# Side-chain choices in a minibinder for a HIT domain protein

The target is a HIT domain-containing protein from Chloroflexota.

Target sequence: MDDPQSCIFCEIISDKSPAKFHYRSEDFVVFENNLNWLPTQLLIVPSNHLTQYELWNYGELLSKMGKCANDLGKKLCPNGYRILSNFGSDGMQSQPHAHLHLLGGRALGMYID

Starting binder sequence: NAGLSGAERARRRKALRDFILLSQIARRDYRREIRYLRRQGASLAEFRLATKNYLERMASITSVYAKGKMFNV

The two are predicted to dock like this:
Amino acid sequence: MDDPQSCIFCEIISDKSPAKFHYRSEDFVVFENNLNWLPTQLLIVPSNHLTQYELWNYGELLSKMGKCANDLGKKLCPNGYRILSNFGSDGMQSQPHAHLHLLGGRALGMYID
Amino acid sequence: NAGLSGAERARRRKALRDFILLSQIARRDYRREIRYLRRQGASLAEFRLATKNYLERMASITSVYAKGKMFNV
Repeated sequence: MDDPQSCIFCEIISDKSPAKFHYRSEDFVVFENNLNWLPTQLLIVPSNHLTQYELWNYGELLSKMGKCANDLGKKLCPNGYRILSNFGSDGMQSQPHAHLHLLGGRALGMYID
Repeated sequence: NAGLSGAERARRRKALRDFILLSQIARRDYRREIRYLRRQGASLAEFRLATKNYLERMASITSVYAKGKMFNV
């Protein structure tokens, strides 16, 4: 019996599923989220299938991804943006493959009221 | 049960849970924004924009779920 492990981010990175890329390298990629209710809604994703915790312990890779997210945020969202990661179920992490979000292009609202 | 694997059923359950939670969060954020705008004495145009943004957010959440896709959050 064959029960292949599948990850949509791995499939996108290997060009087995479509995505609109904003950046590609051997180490990580940036592509558009399938959620599109914001003018800028991007995923910054390591090319290797890392957990969120593994990524955040790989300081050099995390730094490169963060710099890229910030450079894109400044370019695409001149009035400001939000960079975040979700960890675990309470953080609403939906994909086990590590990633950062870049959100912007309009007012994002408060996260505390 | 039309022959779905255990993994496929688990993915469908997670997608449904995420849809419900994302929808609840969108409604909560909308209610908070409306309350804030009311306290600030905001214009009708500001209320309309908040509502438009909420409806667009709900449409996006609904579209991903209706296509049978997992959420990327």

Every structure and binding change described here is a computational prediction, not an experimental observation.

## 1. What do p.Asn53His and p.Phe71Pro do together?

The pair comes out ahead of the starting binder in the prediction and becomes the running best. In the binder's second helix, His53 touches and hydrogen-bonds to target Arg106, as asparagine does. In its C-terminal loop, Pro71 preserves the contact with target Leu35 and a backbone hydrogen bond to Ser94, but gives up the bond to Gln95.

Next door, binder Asn72 gains side-chain contact and a backbone hydrogen bond with target Asn34. Proline may stiffen the loop in a useful shape, although neither replacement can be credited alone.

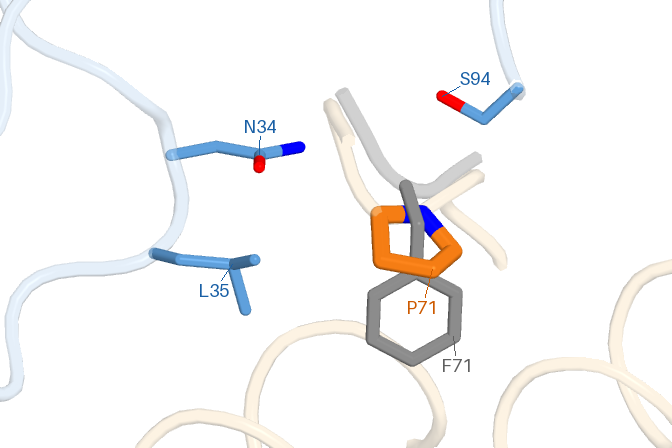
The p.Phe71Pro replacement beside target Asn34, Leu35 and Ser94, with the old side chain in gray, the new one in orange and target residues in blue. In every panel, a dashed line is a polar contact in that particular model; some don't hold up in repeat predictions, and the text doesn't count them.

## 2. How does p.Val73Trp fare?

It is predicted to weaken binding greatly and is dropped. Val73, the binder's last residue, rests against target Met92 while its backbone hydrogen-bonds to Ser94 and His99. With tryptophan, the binder cannot be placed reliably. The fused rings may be an awkward shape for this site.

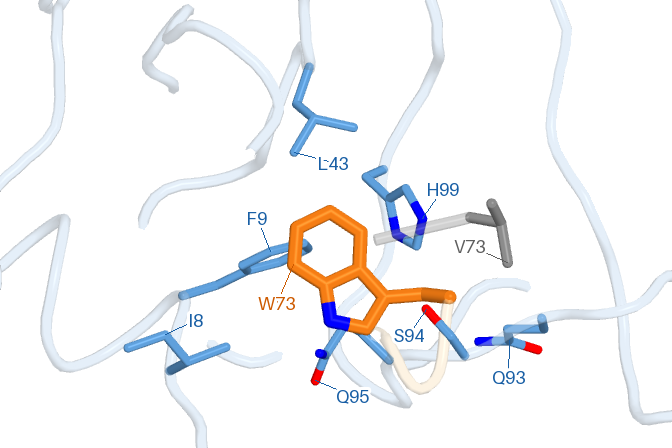
The p.Val73Trp variant laid onto the earlier design's pose, near target Phe9, Leu43, Ser94 and His99.

## 3. What happens with p.Arg57Val?

The calculation strongly disfavors it, so arginine stays. Binder Arg57 reaches from the second helix to lie against target Trp37, whereas the valine variant has no dependable binding arrangement. A short, branched side chain probably cannot cover the ring in the same way, and valine is also less suited to a helix.

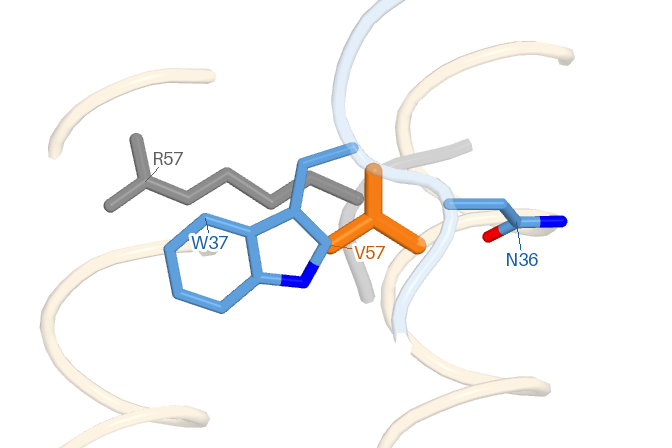
The p.Arg57Val replacement with target Asn36 and Trp37.

## 4. What about p.Glu56Arg with p.Arg57Met?

This variant falls far behind in the prediction and is set aside. In the running best, Glu56 forms a salt bridge with target Arg106, next to Arg57's contact with target Trp37. The new complex is too uncertain to interpret. Putting a positive charge opposite Arg106 is a plausible cause, but the methionine could also contribute.

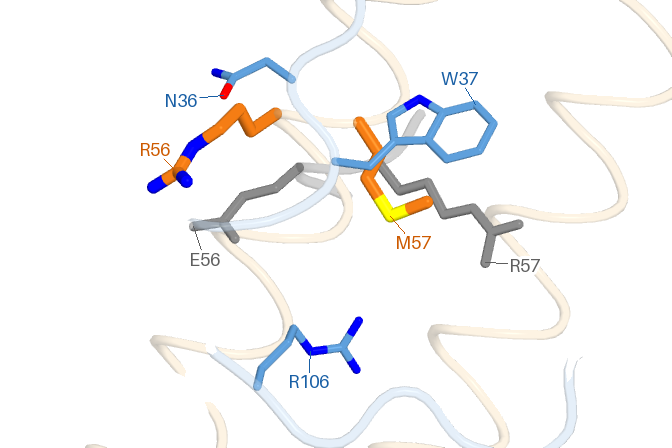
The p.Glu56Arg and p.Arg57Met replacements with target Asn36, Trp37 and Arg106.

## 5. What does p.Asn72Gly change?

Predicted binding is sharply reduced, and asparagine is retained. Binder Asn72 nestles against target Phe9, Asn34 and Leu43, hydrogen-bonds to Gln95, and uses its backbone to bond with Asn33 and Asn34. No convincing complex emerges with glycine, which likely leaves that space empty and makes the loop floppier.

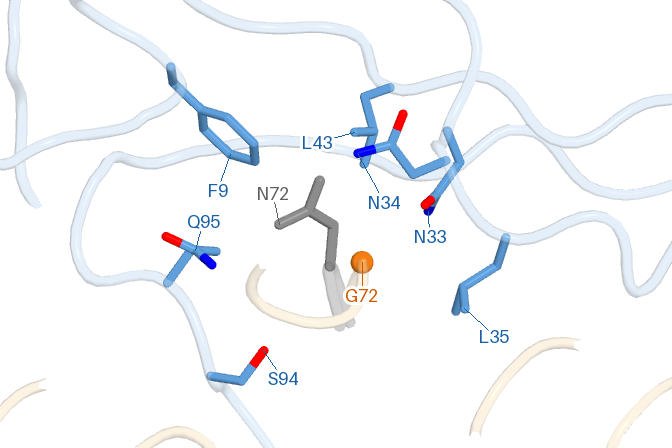
The p.Asn72Gly replacement among target Phe9, Asn33, Asn34, Leu43 and Gln95.

## 6. How do p.Arg28Lys and p.Asn72His compare with the running best?

Predicted binding is essentially unchanged, and neither is carried forward. In the binder's first helix, Lys28 preserves arginine's positive charge and its salt bridge to target Asp113. His72 keeps asparagine's contacts, touches target Ile8 and adds a hydrogen bond to Asn34, while binder Val73 loses contact with target Met92. The pair seems tolerated because each new side chain can do the old one's job.

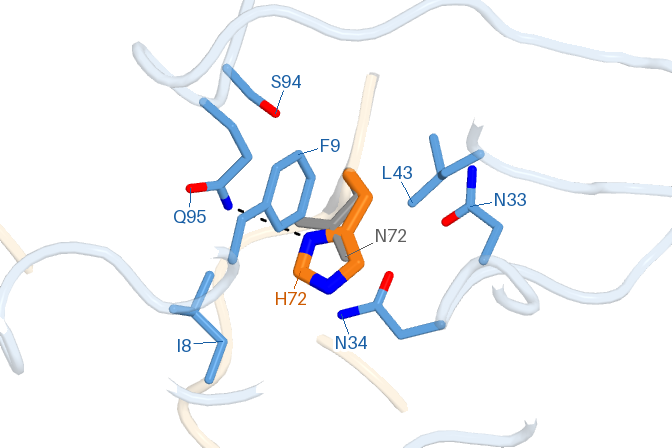
The p.Asn72His replacement among target Ile8, Phe9, Asn34, Leu43 and Gln95.

## 7. What follows from p.Arg57Glu and p.Met70Tyr?

The combination underperforms badly in silico and is discarded. It alters both the binder arginine lying against target Trp37 and the loop methionine that touches target Ser94 and bonds through its backbone to Asn34. There is no trustworthy model of the new contacts. Shorter, negatively charged glutamate may suit the tryptophan ring poorly, but this variant cannot separate the two effects.

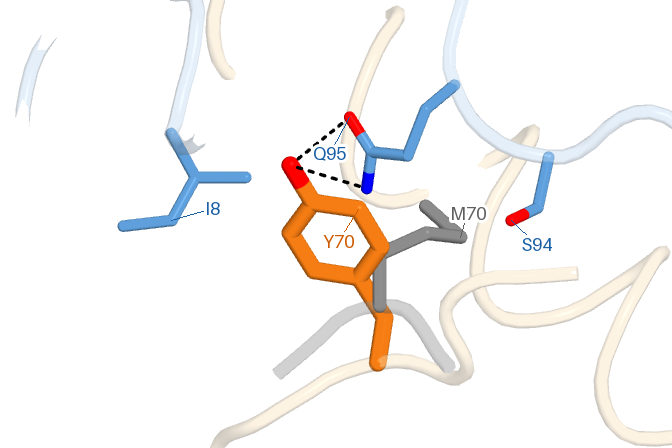
The p.Met70Tyr replacement near target Ile8, Ser94 and Gln95.

## 8. What is the effect of p.Ser60Phe?

A large loss of binding is predicted, so the running best stands. Ser60, in the binder's second helix, hydrogen-bonds to both the backbone and side chain of target Asn36 and sits against Trp37. Phenylalanine has no hydroxyl for those bonds and is probably too bulky, which would explain why the variant finds no clear position on the target.

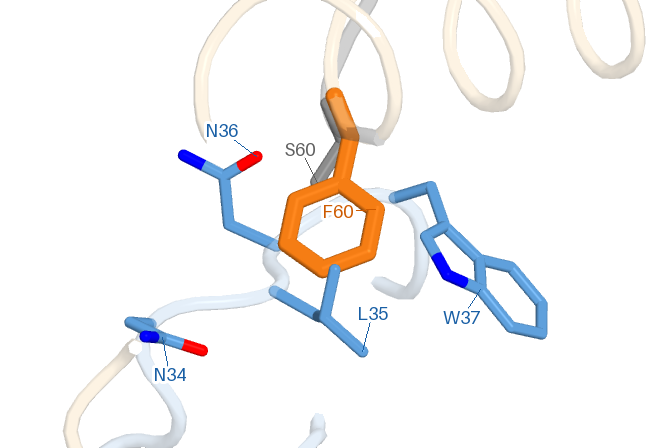
The p.Ser60Phe variant laid onto the earlier design's pose, beside target Asn34, Leu35, Asn36 and Trp37.

## 9. Where do p.Leu22Gln and p.Arg28His land?

They come out far behind in the prediction, and neither is kept. These first-helix positions supply a hydrophobic contact, Leu22 with target Met92, and a salt bridge, Arg28 with target Asp113. Polar glutamine and mostly uncharged histidine could undermine either, but the variant's placement is too doubtful to show what matters.

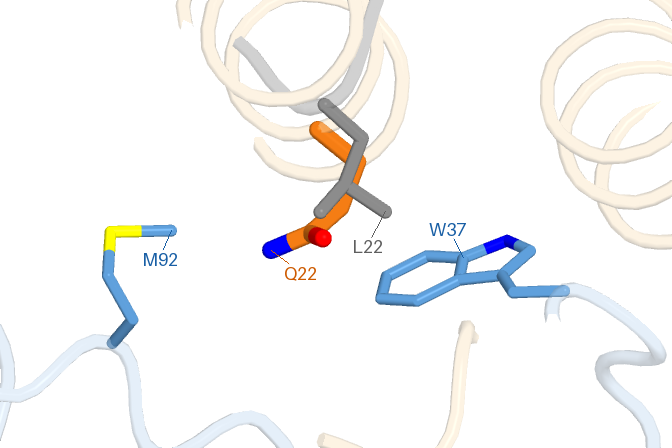
The p.Leu22Gln replacement with target Trp37 and Met92.

## 10. What does the charge reversal p.Lys69Glu do?

It is predicted to strengthen binding and joins the running best. Lys69 in the binder's loop only grazes target Asn34, whereas Glu69 hydrogen-bonds to it. A carboxylate is a good acceptor for asparagine's amide hydrogens, so the gain plausibly comes from turning a glancing contact into a specific one.

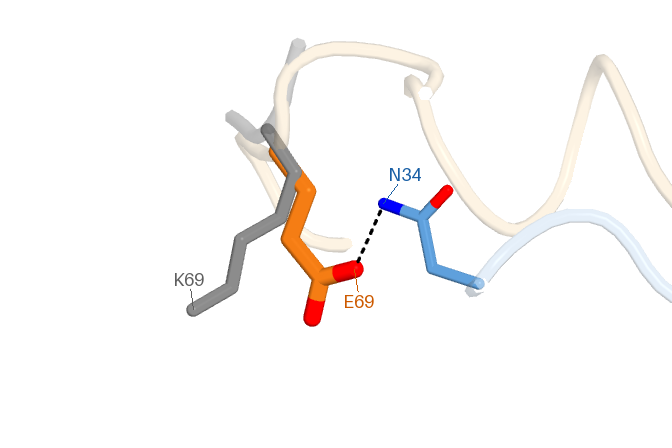
The p.Lys69Glu replacement next to target Asn34.

## 11. How does p.Ser60Gln perform?

It is heavily disfavored by the calculation, and serine remains. Binder Ser60 fits against target Asn36 and Trp37 while hydrogen-bonding to the former; the glutamine variant yields no reliable complex. Glutamine can form hydrogen bonds too, so polarity alone seems insufficient. Its longer side chain probably overshoots partners that serine reaches neatly.

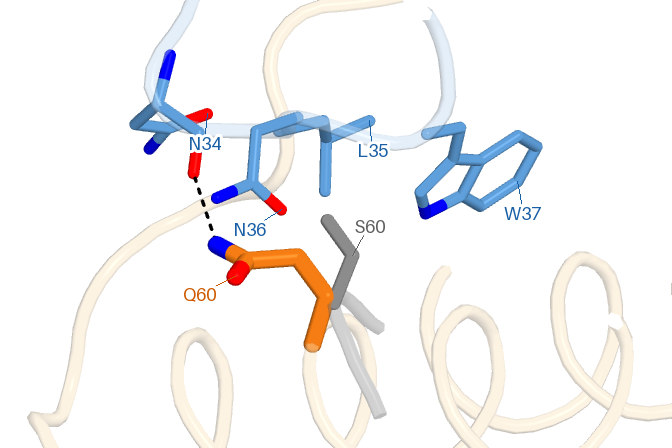
The p.Ser60Gln replacement alongside target Asn34, Leu35, Asn36 and Trp37.

## 12. What comes of p.Val73Tyr?

Predicted binding is improved, and the tyrosine is carried forward. Like valine, binder Tyr73 contacts target Met92 and Ser94 and makes a backbone-to-backbone hydrogen bond with Ser94. Its backbone bond to target His99 disappears, however. Binder Leu21 and Leu22 also lose touch with target Met92, as does binder Val64 with target Leu35.

These contacts do not explain the gain. The contrast with tryptophan suggests that the site accepts an aromatic residue but is selective about its shape.

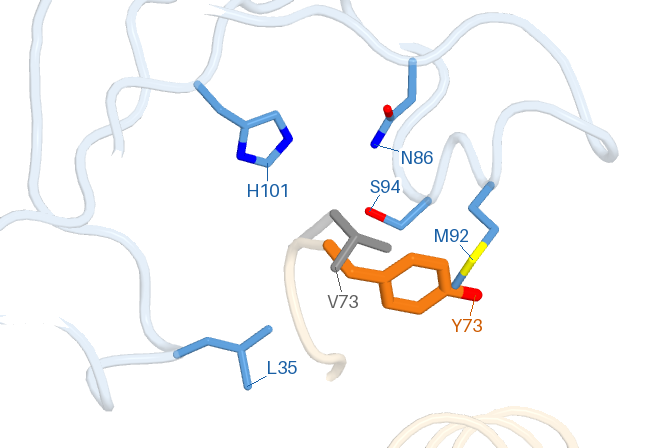
The p.Val73Tyr replacement among target Leu35, Asn86, Met92, Ser94 and His101.

## 13. What happens with p.Asp18Phe?

This variant outperforms the running best in silico and takes its place. Asp18, in the binder's first helix, has no consistent partner, while Phe18 lies across target Met92, Gln93 and Ser94. Its broad, nonpolar ring likely covers surface that a short, charged side chain leaves exposed.

Elsewhere, binder Lys14 gains a hydrogen bond to the target's Ser94 backbone, and binder Leu21 and Ile61 meet target Met92 and Trp37, respectively.

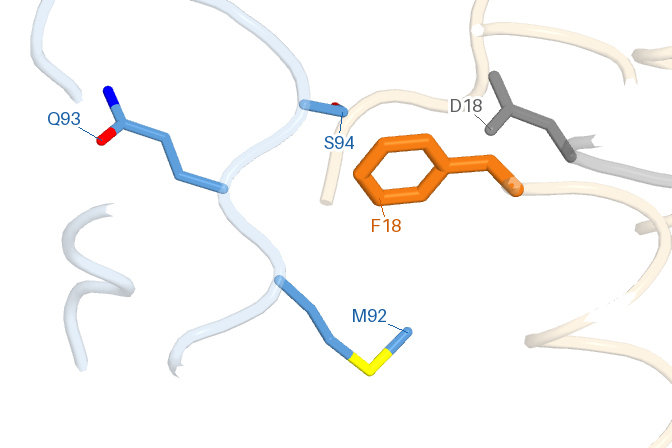
The p.Asp18Phe replacement with target Met92, Gln93 and Ser94.

## 14. How do p.His53Ile and p.Ile61Asn fare together?

Predicted binding is reduced, so both second-helix replacements are dropped. Ile53 still touches target Arg106 but lacks histidine's hydrogen bond. Asn61 keeps the contact with target Trp37 and adds a hydrogen bond, and binder Leu22 and Tyr73 now reach that ring too.

Meanwhile, binder Glu56 loses its salt bridge to target Arg106, and binder Ser60 loses its bond to the target's Asn36 side chain and its contact with Trp37. The losses apparently outweigh the gains, though neither replacement can be singled out.

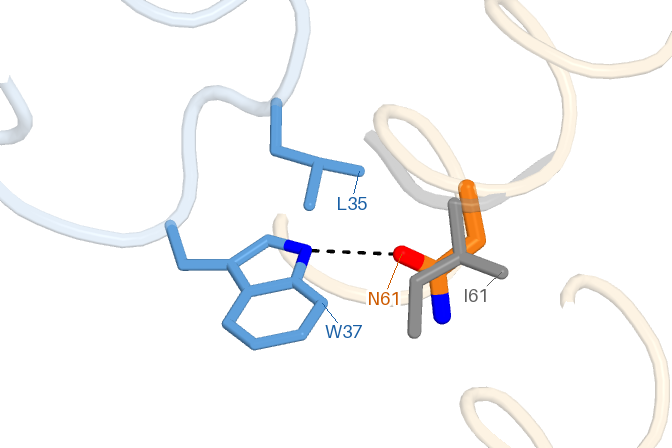
The p.Ile61Asn replacement beside target Leu35 and Trp37.

## 15. What does p.Met70Tyr do on its own?

It trails far behind in the prediction, and methionine stays. Binder Tyr70 retains the backbone hydrogen bond to target Asn34 but loses methionine's contact with Ser94. Also gone are binder Lys14's bond to target Ser94 and binder Glu56's salt bridge to target Arg106. A rigid ring may fit poorly where a flexible chain can adapt, disturbing even distant contacts.

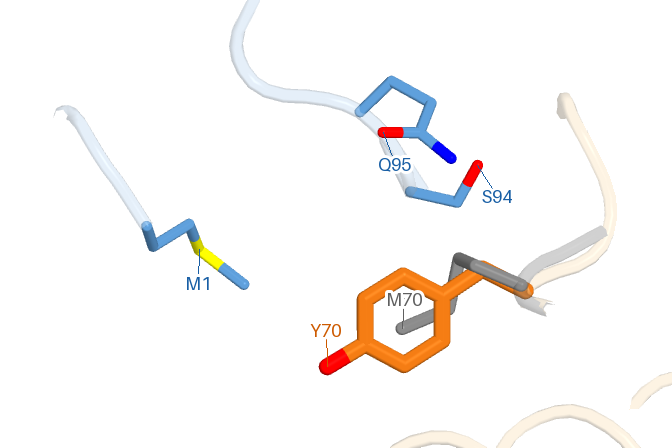
The p.Met70Tyr replacement near target Met1, Ser94 and Gln95.

## 16. What is the result of p.Phe18Arg?

The calculation disfavors it, leaving phenylalanine in place. Binder Arg18 still touches target Met92 and Ser94 and hydrogen-bonds to the backbones of Met92 and Gln93, while binder Tyr73 picks up target Leu35. However, the close fit against Gln93 is lost, along with binder Lys14's bond to target Ser94. The new hydrogen bonds may not repay the cost of drawing a charged group out of water.

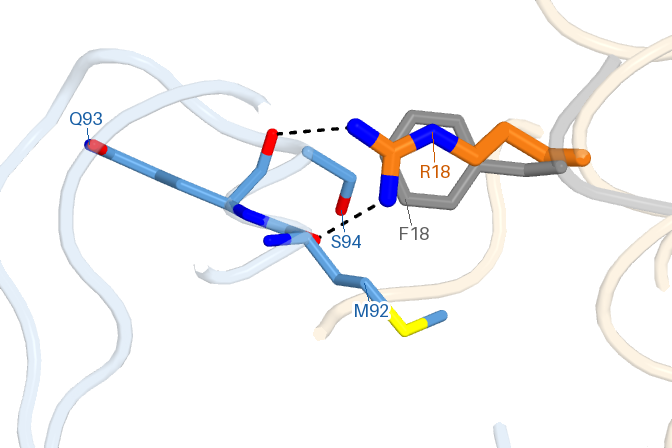
The p.Phe18Arg replacement with target Met92, Gln93 and Ser94.

## 17. Where does p.Ser60Glu land?

It underperforms by a wide margin in silico and is not kept. Binder Glu60 touches target Leu35 and Asn36 and still bonds to the Asn36 backbone, but loses serine's bond to that side chain and its contact with Trp37. Binder Leu22 reaches target Trp37, while binder Glu56's salt bridge to target Arg106 breaks. As with phenylalanine and glutamine, excess size is the likely problem.

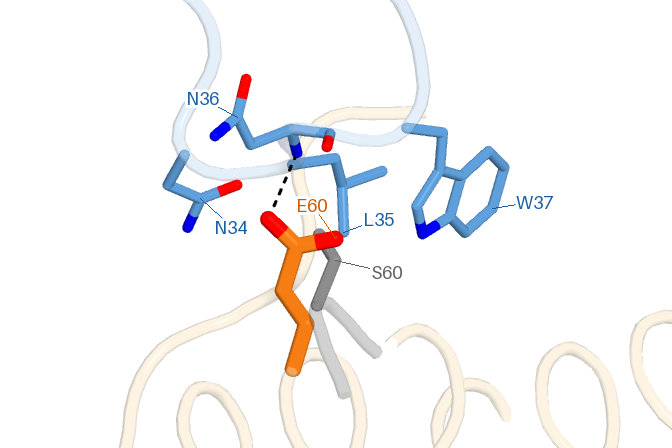
The p.Ser60Glu replacement alongside target Asn34, Leu35, Asn36 and Trp37.

## What does this target want from a binder?

The best design overall carries p.Asp18Phe, p.Asn53His, p.Lys69Glu, p.Phe71Pro and p.Val73Tyr. It comes out far ahead of the start in the prediction, with a confidently modelled interface.

Final binder sequence: NAGLSGAERARRRKALRFFILLSQIARRDYRREIRYLRRQGASLAEFRLATKHYLERMASITSVYAKGEMPNY

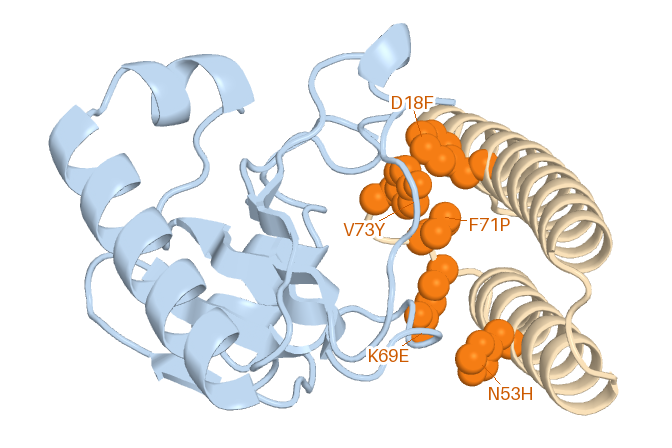
The whole final complex, with the target in pale blue, the binder in pale orange and side chains that differ from the start as orange spheres.

The predictions favor a binder whose terminal loop hydrogen-bonds through its backbone to target Asn33, Asn34 and Ser94. In that loop, they prefer glutamate as an acceptor at 69, flexible methionine at 70, a space-filling polar residue at 72 and tyrosine at 73. Support for Pro71, like that for His53, comes from a paired change.

On the binder's first helix, the calculation favors aromatic Phe18 across target Met92 to Ser94, with nonpolar Leu21 and Ile25 alongside; positive Arg32 pairs with target Asp113. On the second, it favors small, hydrogen-bonding Ser60 at target Asn36, long Arg57 and nonpolar Ile61 at target Trp37, and His53 and acidic Glu56 facing target Arg106.

The predictions argue against larger residues at binder position 60, arginine at 18, valine at 57, tyrosine at 70, glycine at 72 and tryptophan at 73. They also suggest that an extra hydrogen bond is a poor trade when it costs the fit of the surrounding residues.